Student: The target is a DUF3617 domain-containing protein from Pseudorhodoplanes sp.: MRSVLRFSLVLLPLIAAYPASAQSLEAGRWRVMTTTLSEAHKPPMVATRCLTAEDVADLGKTFGPQSTTENLECRRTEFSQNSEGMTWRLQCRGQIDVDVSAEFIFSSPVRYSALVKTRATMLDRIVQDNMVSISAERIGECRPD

The starting design is a 63-residue minibinder: MKLEDLDLVARLLINVDGLDRAIFLFRDKKDGSYVIAVFVFENEDGTLDEEDFEDEIEEFFER

The two are predicted to dock like this:
């Protein structure tokens, strides 16, 4: 008489490999709205911009500061980038000191926002202070014209 | 006040997301006072354009 019944109850957890949430911007035609928060009653500026595949492949380059100077020395002193946003700070020194900072939020592949602050100081006194809000939305494909 | 009465002490031109900004520090030749000028304009291709800055500065001071 043989009686062999083995139940292999293997409750292996069903490991679903969910991709990590990595949000990038889509290439295309974007509407960019800029509001100067530090100046009351100044109307928003609205423009369109084409972001290419190369532009969205390197958001740090695309949204990093592009600057030239005379009699100032600038360094990017703070930089952070992840799937949700990017921050940077540019510090310039000379007879006037200028501090520029930006915080970008990549809220979806078709929408981003940013806050850009500029502060100029001279002899430890603030002589200019500016704050700009950016709001952008993808509106379609780039056009050849 | 005229641009010819000013010495350029320092300049920063910066582009962030297609928005050009310029910050100038000038010194008045006559009395040594400092003047700060800030300009903001839009660049279609998202790059700095130093010629546009120069034209805007001259127009600003000519009135």
């Amino acid at each position: 008489m043989r009686s062999v019944l083995r139940f292999s109850l293997v409750l292996l957890p069903l490991i679903a490999a969910y991709p990590a949430s990595a949000q990038s911007l889509e290439a295309g035609r974007w509407r960019v709205m800029t509001t100067t928060l530090s100046e009351a009653h100044k109307p928003p500026m609205v423009a369109t911009r084409c972001l290419t595949a190369e532009d969205v492949a390197d958001l740090g380059k695309t949204f990093g500061p592009q600057s030239t100077t005379e009699n100032l020395e600038c360094r990017r002193t703070e930089f952070s980038q992840n799937s949700e946003g990017m921050t940077w700070r540019l510090q310039c020194r000379g007879q006037i000191d200028v501090d520029v900072s930006a915080e970008f939020i990549f809220s979806s592949p078709v929408r981003y926002s940013a806050l850009v602050k500029t502060r100029a100081t001279m002899l430890d006194r603030i002589v200019q202070d500016n704050m700009v809000s950016i709001s952008a939305e993808r509106i379609g494909e780039c056009r050849p014209d | 006040m005229k641009l010819e009465d000013l010495d350029l002490v320092a300049r920063l031109l910066i582009n962030v997301d297609g928005l050009d900004r310029a910050i100038f520090l000038f010194r008045d030749k006559k009395d040594g006072s400092y003047v700060i000028a800030v300009f903001v304009f839009e660049n279609e291709d998202g790059t700095l354009d130093e010629e546009d800055f120069e034209d805007e500065i001259e127009e600003f001071f000519e009135r």

Where do they meet?

Tutor: The binder's first strand pairs with target residues Gln66 to Glu70, and its side chains reach across the target's sheet toward Trp88 and Val98. All structures and binding effects here are computed estimates that only experiments could confirm.

Student: I'll name binder residues first, then their target partners. The first candidate has R11F and V16K. Arg11 forms a salt bridge and backbone hydrogen bond with Glu70, and Val16 rests on Trp88. What is the net effect?

Tutor: A large predicted loss, with no reliable pose. Removing a salt bridge and putting a charge beside an aromatic ring could both contribute.

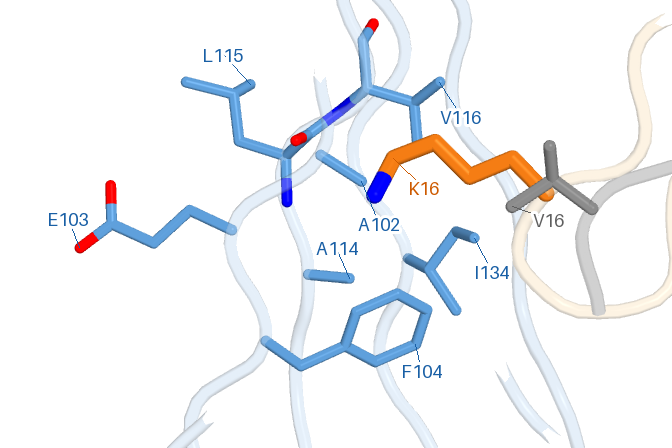
V16K overlaid on the earlier pose near target Phe104 and Val116, with the old side chain gray, the new orange and target residues blue. Here and below, any dashes link polar atoms that lie close in one sampled model; only those that persist from model to model count as bonds in the text.

Student: Next come L12D, L19N and E42A. Leu12 lies against Cys92 and Val98, Leu19 grazes Thr34, Met45 and Val132, and Glu42 touches Met45 and Ala47. How does this rank?

Tutor: The starting design is predicted to bind far more strongly, and the candidate has no dependable pose. Burying aspartate among nonpolar side chains is a plausible cause.

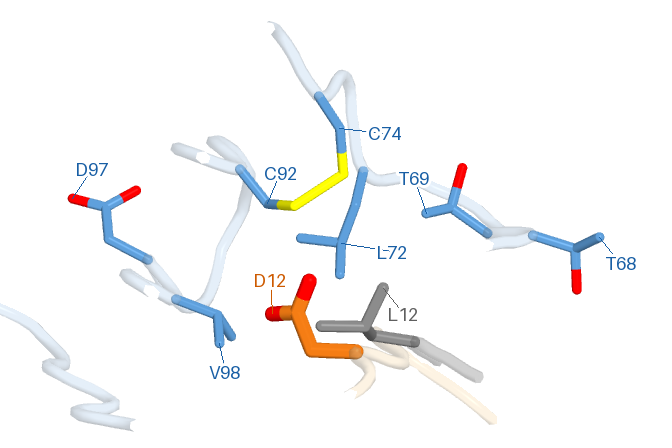
L12D overlaid on the earlier pose near target Leu72, Cys92 and Val98.

Student: Does R11F with I14T impair binding? Arg11 pairs with Glu70, and Ile14 contacts Pro65, Ser67 and Val100.

Tutor: Yes, severely in the prediction, leaving no trustworthy pose. R11F recurs, which makes it suspect, but threonine's polarity may also matter.

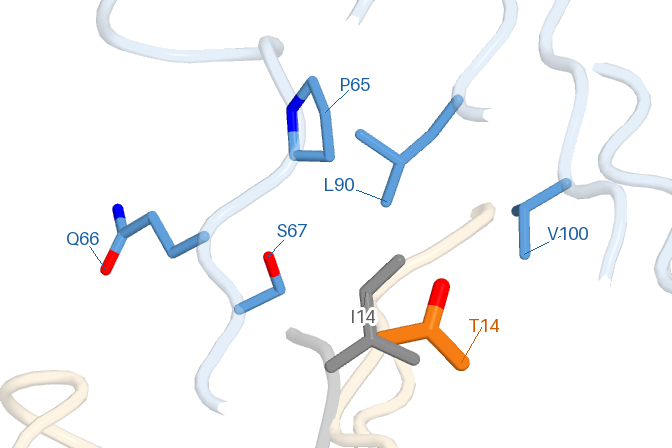
I14T overlaid on the earlier pose near target Pro65, Ser67 and Val100.

Student: Is F41K with E42W an upgrade? Phe41 has no steady partner, while Glu42 touches Met45 and Ala47.

Tutor: Yes, a large predicted upgrade, and it becomes the best design so far. Trp42 lies on target Val32 and Ala47, while Lys41 makes no lasting contact. The broad ring probably covers this nonpolar patch better than glutamate, though the mutations aren't separated.

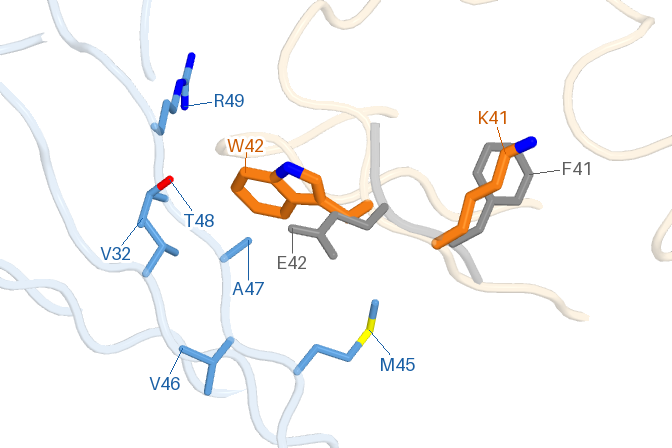
E42W and F41K with target Val32, Met45 and Ala47.

Student: What is the net effect of L12H and V16S? Leu12 meets Cys92 and Val98, and Val16 now meets Trp88 and Phe104.

Tutor: A large computed loss, without a credible pose. Both put polar groups against greasy surfaces, probably shedding water for little return.

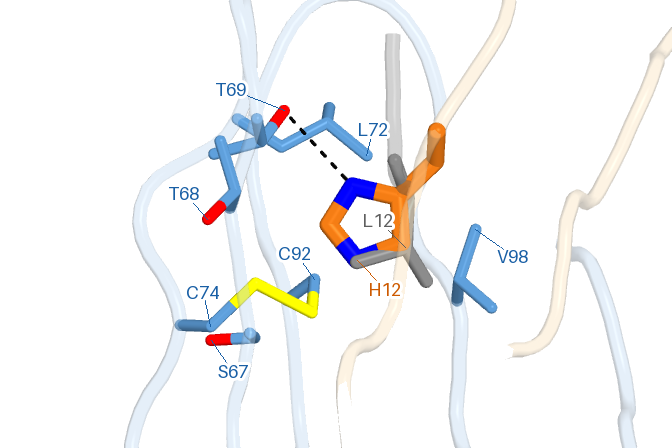
L12H with target Leu72, Cys92 and Val98.

Student: Rank L13F, V16L and I36F against the best design so far. Leu13 bonds through its backbone to Thr68, Val16 touches Trp88 and Phe104, and Ile36 touches Val127.

Tutor: The best design so far is predicted to be much stronger. Phe13 keeps the backbone bond, Leu16 adds target Val116, and Phe36 adds Ile96, Ala120 and Gln128. Binder Tyr34 loses a hydrogen bond to target Gln95, but the contacts hardly explain so large a drop.

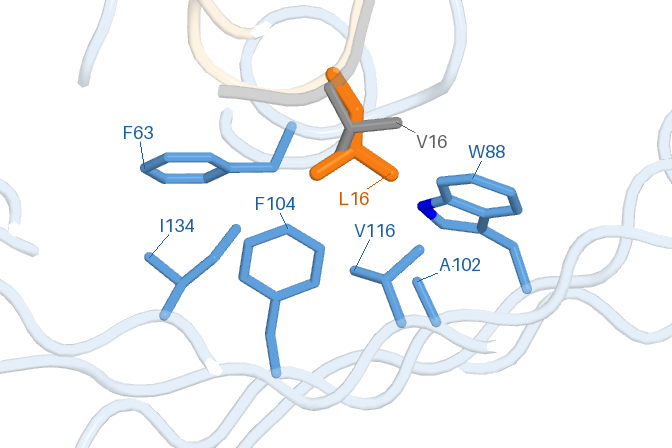
V16L with target Trp88, Phe104 and Val116.

Student: Do R21Q and V40Q impair binding? Arg21 hydrogen-bonds to Thr118, and Val40 only brushes Met45.

Tutor: No, predicted binding improves, and both carry forward. Gln21 bonds to target Thr118 and Asn130, and Gln40 to target Thr36 and Asn130. Amides both donate and accept hydrogen bonds, which likely suits this polar patch.

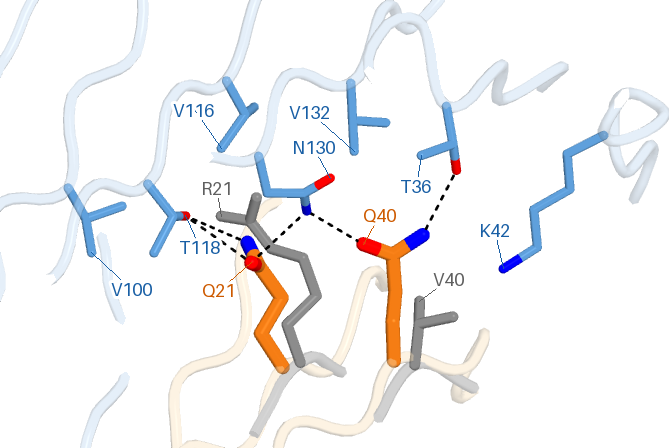
R21Q and V40Q with target Thr36, Thr118 and Asn130.

Student: Are D17S, I23K and Q40T an upgrade? Asp17 bonds to Arg49 and Tyr112 and touches Phe63 and Phe104. Ile23 rests on Val98, and Gln40 bonds to Thr36 and Asn130.

Tutor: No, a steep predicted downgrade. Ser17 loses target Arg49, Lys23 trades Val98 for Thr118, and Thr40 loses its hydrogen bonds, probably being too short. Any of these could contribute.

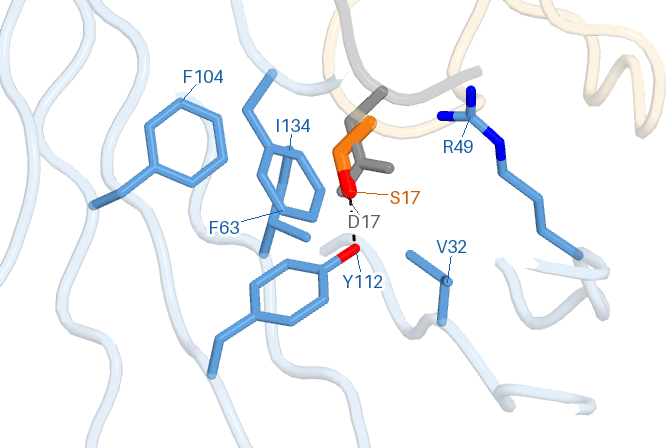
D17S with target Arg49, Phe63, Phe104 and Tyr112.

Student: What is the net effect of I23V and Y34R? Ile23 touches Val98, while Tyr34 bonds to Gln95 and leans on Met122.

Tutor: A large modelled loss. Val23 still reaches target Val98, but Arg34 finds no steady partner, and binder Ile36 loses target Val127. Losing the tyrosine seems the likelier cause.

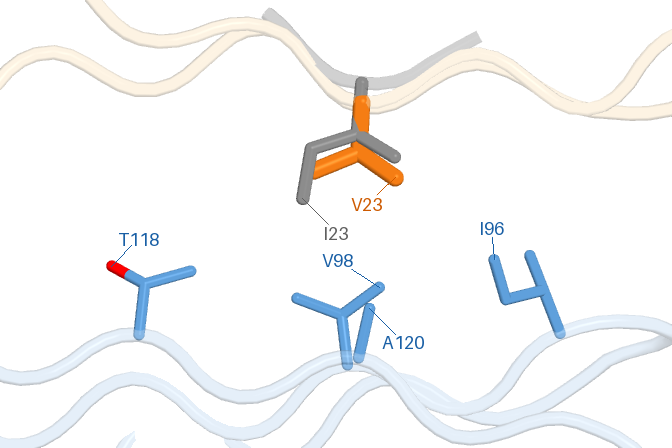
I23V with target Ile96, Val98 and Thr118.

Student: How do W42L and L48M rank? Trp42 now covers Val32, Met45, Ala47 and Arg49, and Leu48 lies along Gln66 to Thr68.

Tutor: They look equivalent to the best design so far in predicted binding, so neither is kept. Leu42 contacts target Thr34 and Met45 through Ala47, and Met48 retains Gln66 and Ser67. Another sizable nonpolar side chain apparently serves at 42.

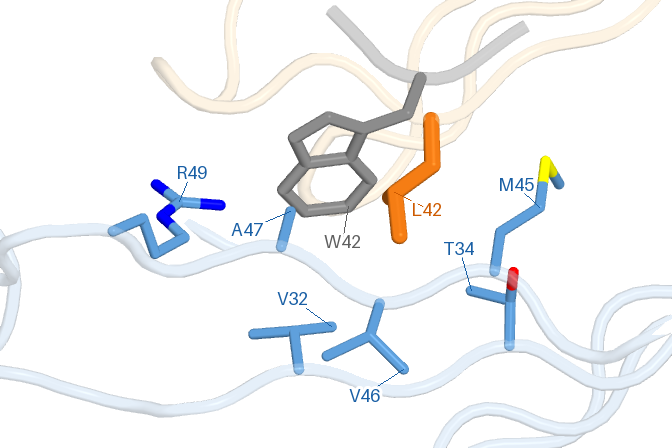
W42L with target Thr34, Met45, Val46 and Ala47.

Student: Do L8F, L12D and L13N impair binding? Leu8 touches Glu70, Leu12 touches Cys92 and Val98, and Leu13's backbone pairs with Thr68.

Tutor: Yes, predicted binding falls sharply and no convincing pose emerges. Aspartate at 12 is again suspect, though asparagine may also weaken the strand.

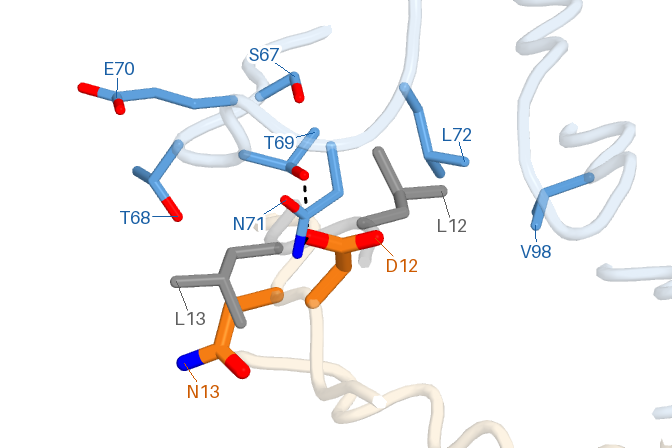
L12D and L13N with target Thr68, Leu72 and Val98.

Student: Is L12M with L48D an upgrade? Leu12 sits on Cys92 and Val98, and Leu48 along Gln66 to Thr68.

Tutor: No, a predicted sideways move, and it isn't kept. Met12 holds both target partners and adds Thr69, while Asp48 only skims Thr68. This suggests that 12 accepts another long hydrophobic residue and that packing at 48 is dispensable.

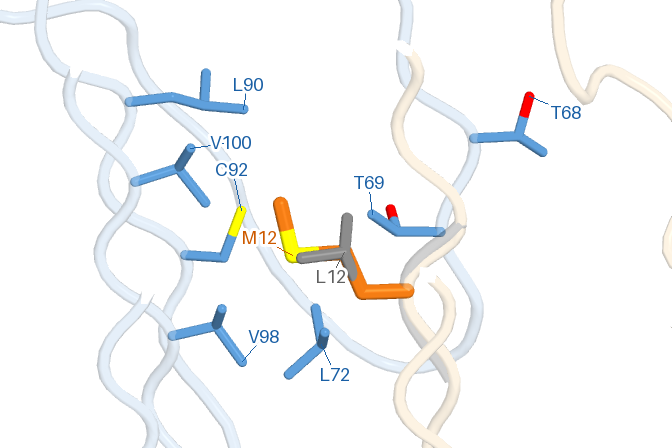
L12M with target Thr69, Cys92 and Val98.

Student: What is the net effect of L12T and Q40H? Leu12 has those same partners, and Gln40 bonds to Thr36 and Asn130.

Tutor: A large predicted loss. Thr12 touches only target Thr69, and His40 keeps only Asn130. Threonine is probably too short and polar to replace leucine, although histidine may share the cost.

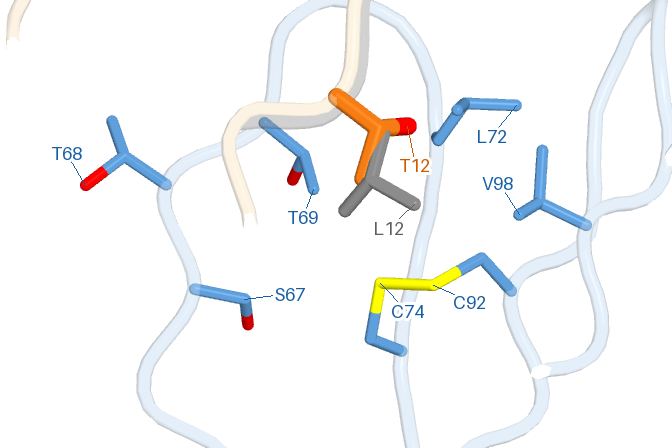
L12T with target Thr69, Cys92 and Val98.

Student: Rank L6F, I14V and D17A. Leu6 has no steady partner, and Ile14 touches Pro65, Ser67 and Val100. Asp17 has its salt bridge to Arg49 and bond to Tyr112, beside Phe63 and Phe104.

Tutor: The candidate is predicted to be stronger and becomes the best design so far. Phe6 makes no lasting contact, and Val14 keeps only target Ser67. Ala17 loses the salt bridge and Tyr112 but retains both phenylalanines and a backbone bond to Arg49. Perhaps a methyl group suits those rings better than a charge, but no mutation can be credited alone.

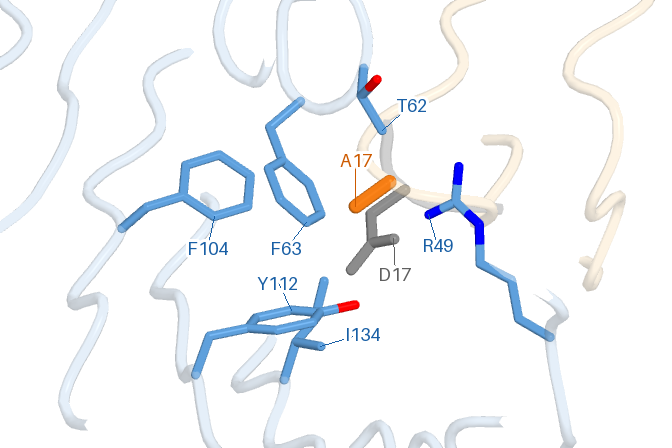
D17A with target Arg49, Phe63, Phe104 and Tyr112.

Student: Do A10K, L13S and W42V impair binding? Ala10 touches Leu72, Leu13 pairs with Thr68, and Trp42 spans Val32, Met45, Ala47 and Arg49.

Tutor: Yes, predicted binding is impaired. Lys10 merely grazes target Gln95, and Val42 keeps only Ala47. Ser13 adds a backbone bond to Thr69, but binder Val9 and Arg11 lose theirs to target Asn71 and Glu70. Frayed strand pairing and reduced coverage are both plausible causes.

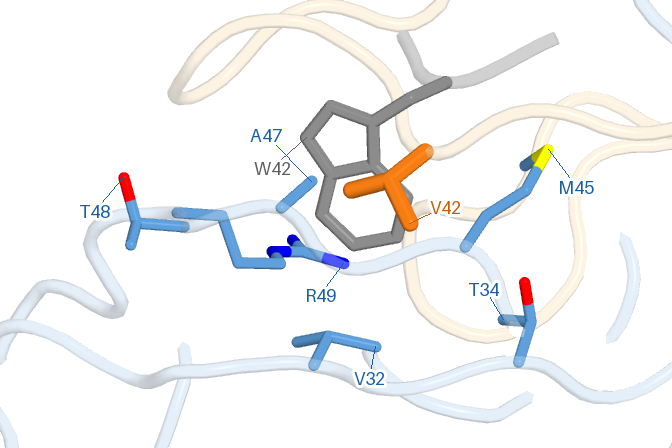
W42V with target Val32, Met45, Ala47 and Arg49.

Student: Is I36V with V38Y an upgrade? Ile36 touches Val127, and Val38 touches Gln128.

Tutor: No, it's computed to be a sideways move, so nothing changes. Val36 adds target Ile96, and Tyr38 bonds to Asn130 while binder Gln40 loses that bond. The exchange may simply cancel out.

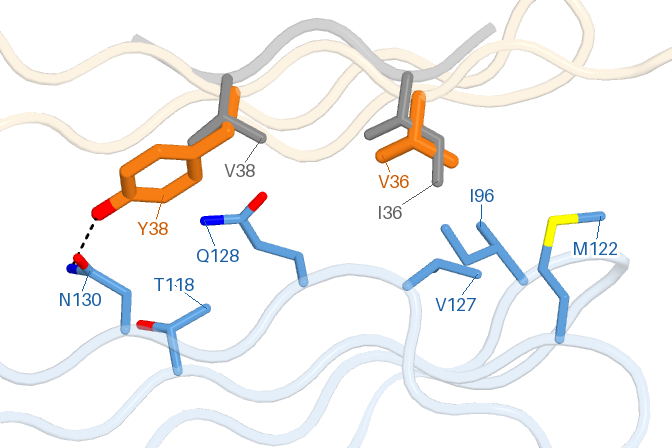
I36V and V38Y with target Ile96, Val127, Gln128 and Asn130.

Student: What is the net effect of L12E and V16A? Leu12 contacts Cys92 and Val98, and Val16 contacts Trp88, Phe104 and Val116.

Tutor: A large predicted loss, with no reliable pose. Glutamate likely buries a charge, and alanine may leave a gap.

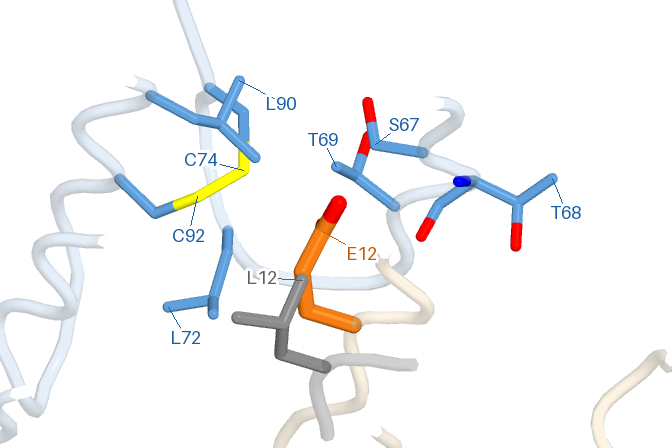
L12E with target Thr69, Leu72 and Cys92.

Student: How do V38E and Q40E rank? Val38 rests on Gln128, and Gln40 bonds to Thr36 and Asn130.

Tutor: The best design so far is predicted to bind more strongly. Yet Glu38 bonds to target Gln128 and Asn130, and Glu40 keeps its bonds and adds a salt bridge to target Lys42. The contacts don't explain the loss; neighboring negative charges may repel each other or be costly to dehydrate.

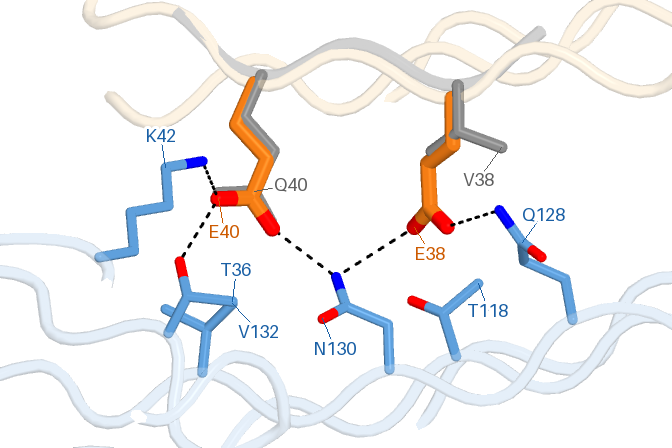
Q40E and V38E with target Thr36, Lys42, Gln128 and Asn130.

Student: Which design is best overall?

Tutor: The one with L6F, I14V, D17A, R21Q, V40Q, F41K and E42W, predicted to bind far better than the start: MKLEDFDLVARLLVNVAGLDQAIFLFRDKKDGSYVIAVFQKWNEDGTLDEEDFEDEIEEFFER

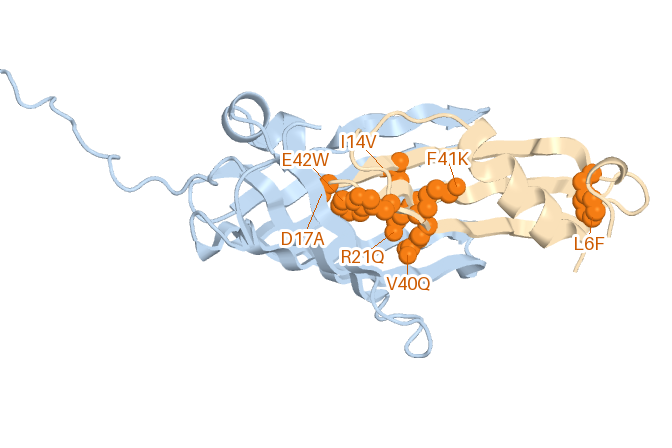
The final complex, target pale blue and binder pale orange, with side chains that differ from the start as orange spheres.

Student: What does this target want from a binder?

Tutor: The predictions favor a strand paired along target Gln66 to Glu70, with binder Arg11 facing Glu70. They favor leucine or methionine at binder position 12 against target Cys92 and Val98, valine at 16 against Trp88 and Phe104, and tryptophan or leucine at 42 over Met45 and Ala47. Glutamines at binder 21 and 40 suit target Thr118, Thr36 and Asn130. Tyr34 appears worth keeping, and alanine can serve at 17.

They disfavor polar or charged residues at binder 12 and 16, paired glutamates at 38 and 40, and disrupted strand pairing. Since the mutations come in groups, each preference is an inference, and extra contacts alone don't ensure better predicted binding.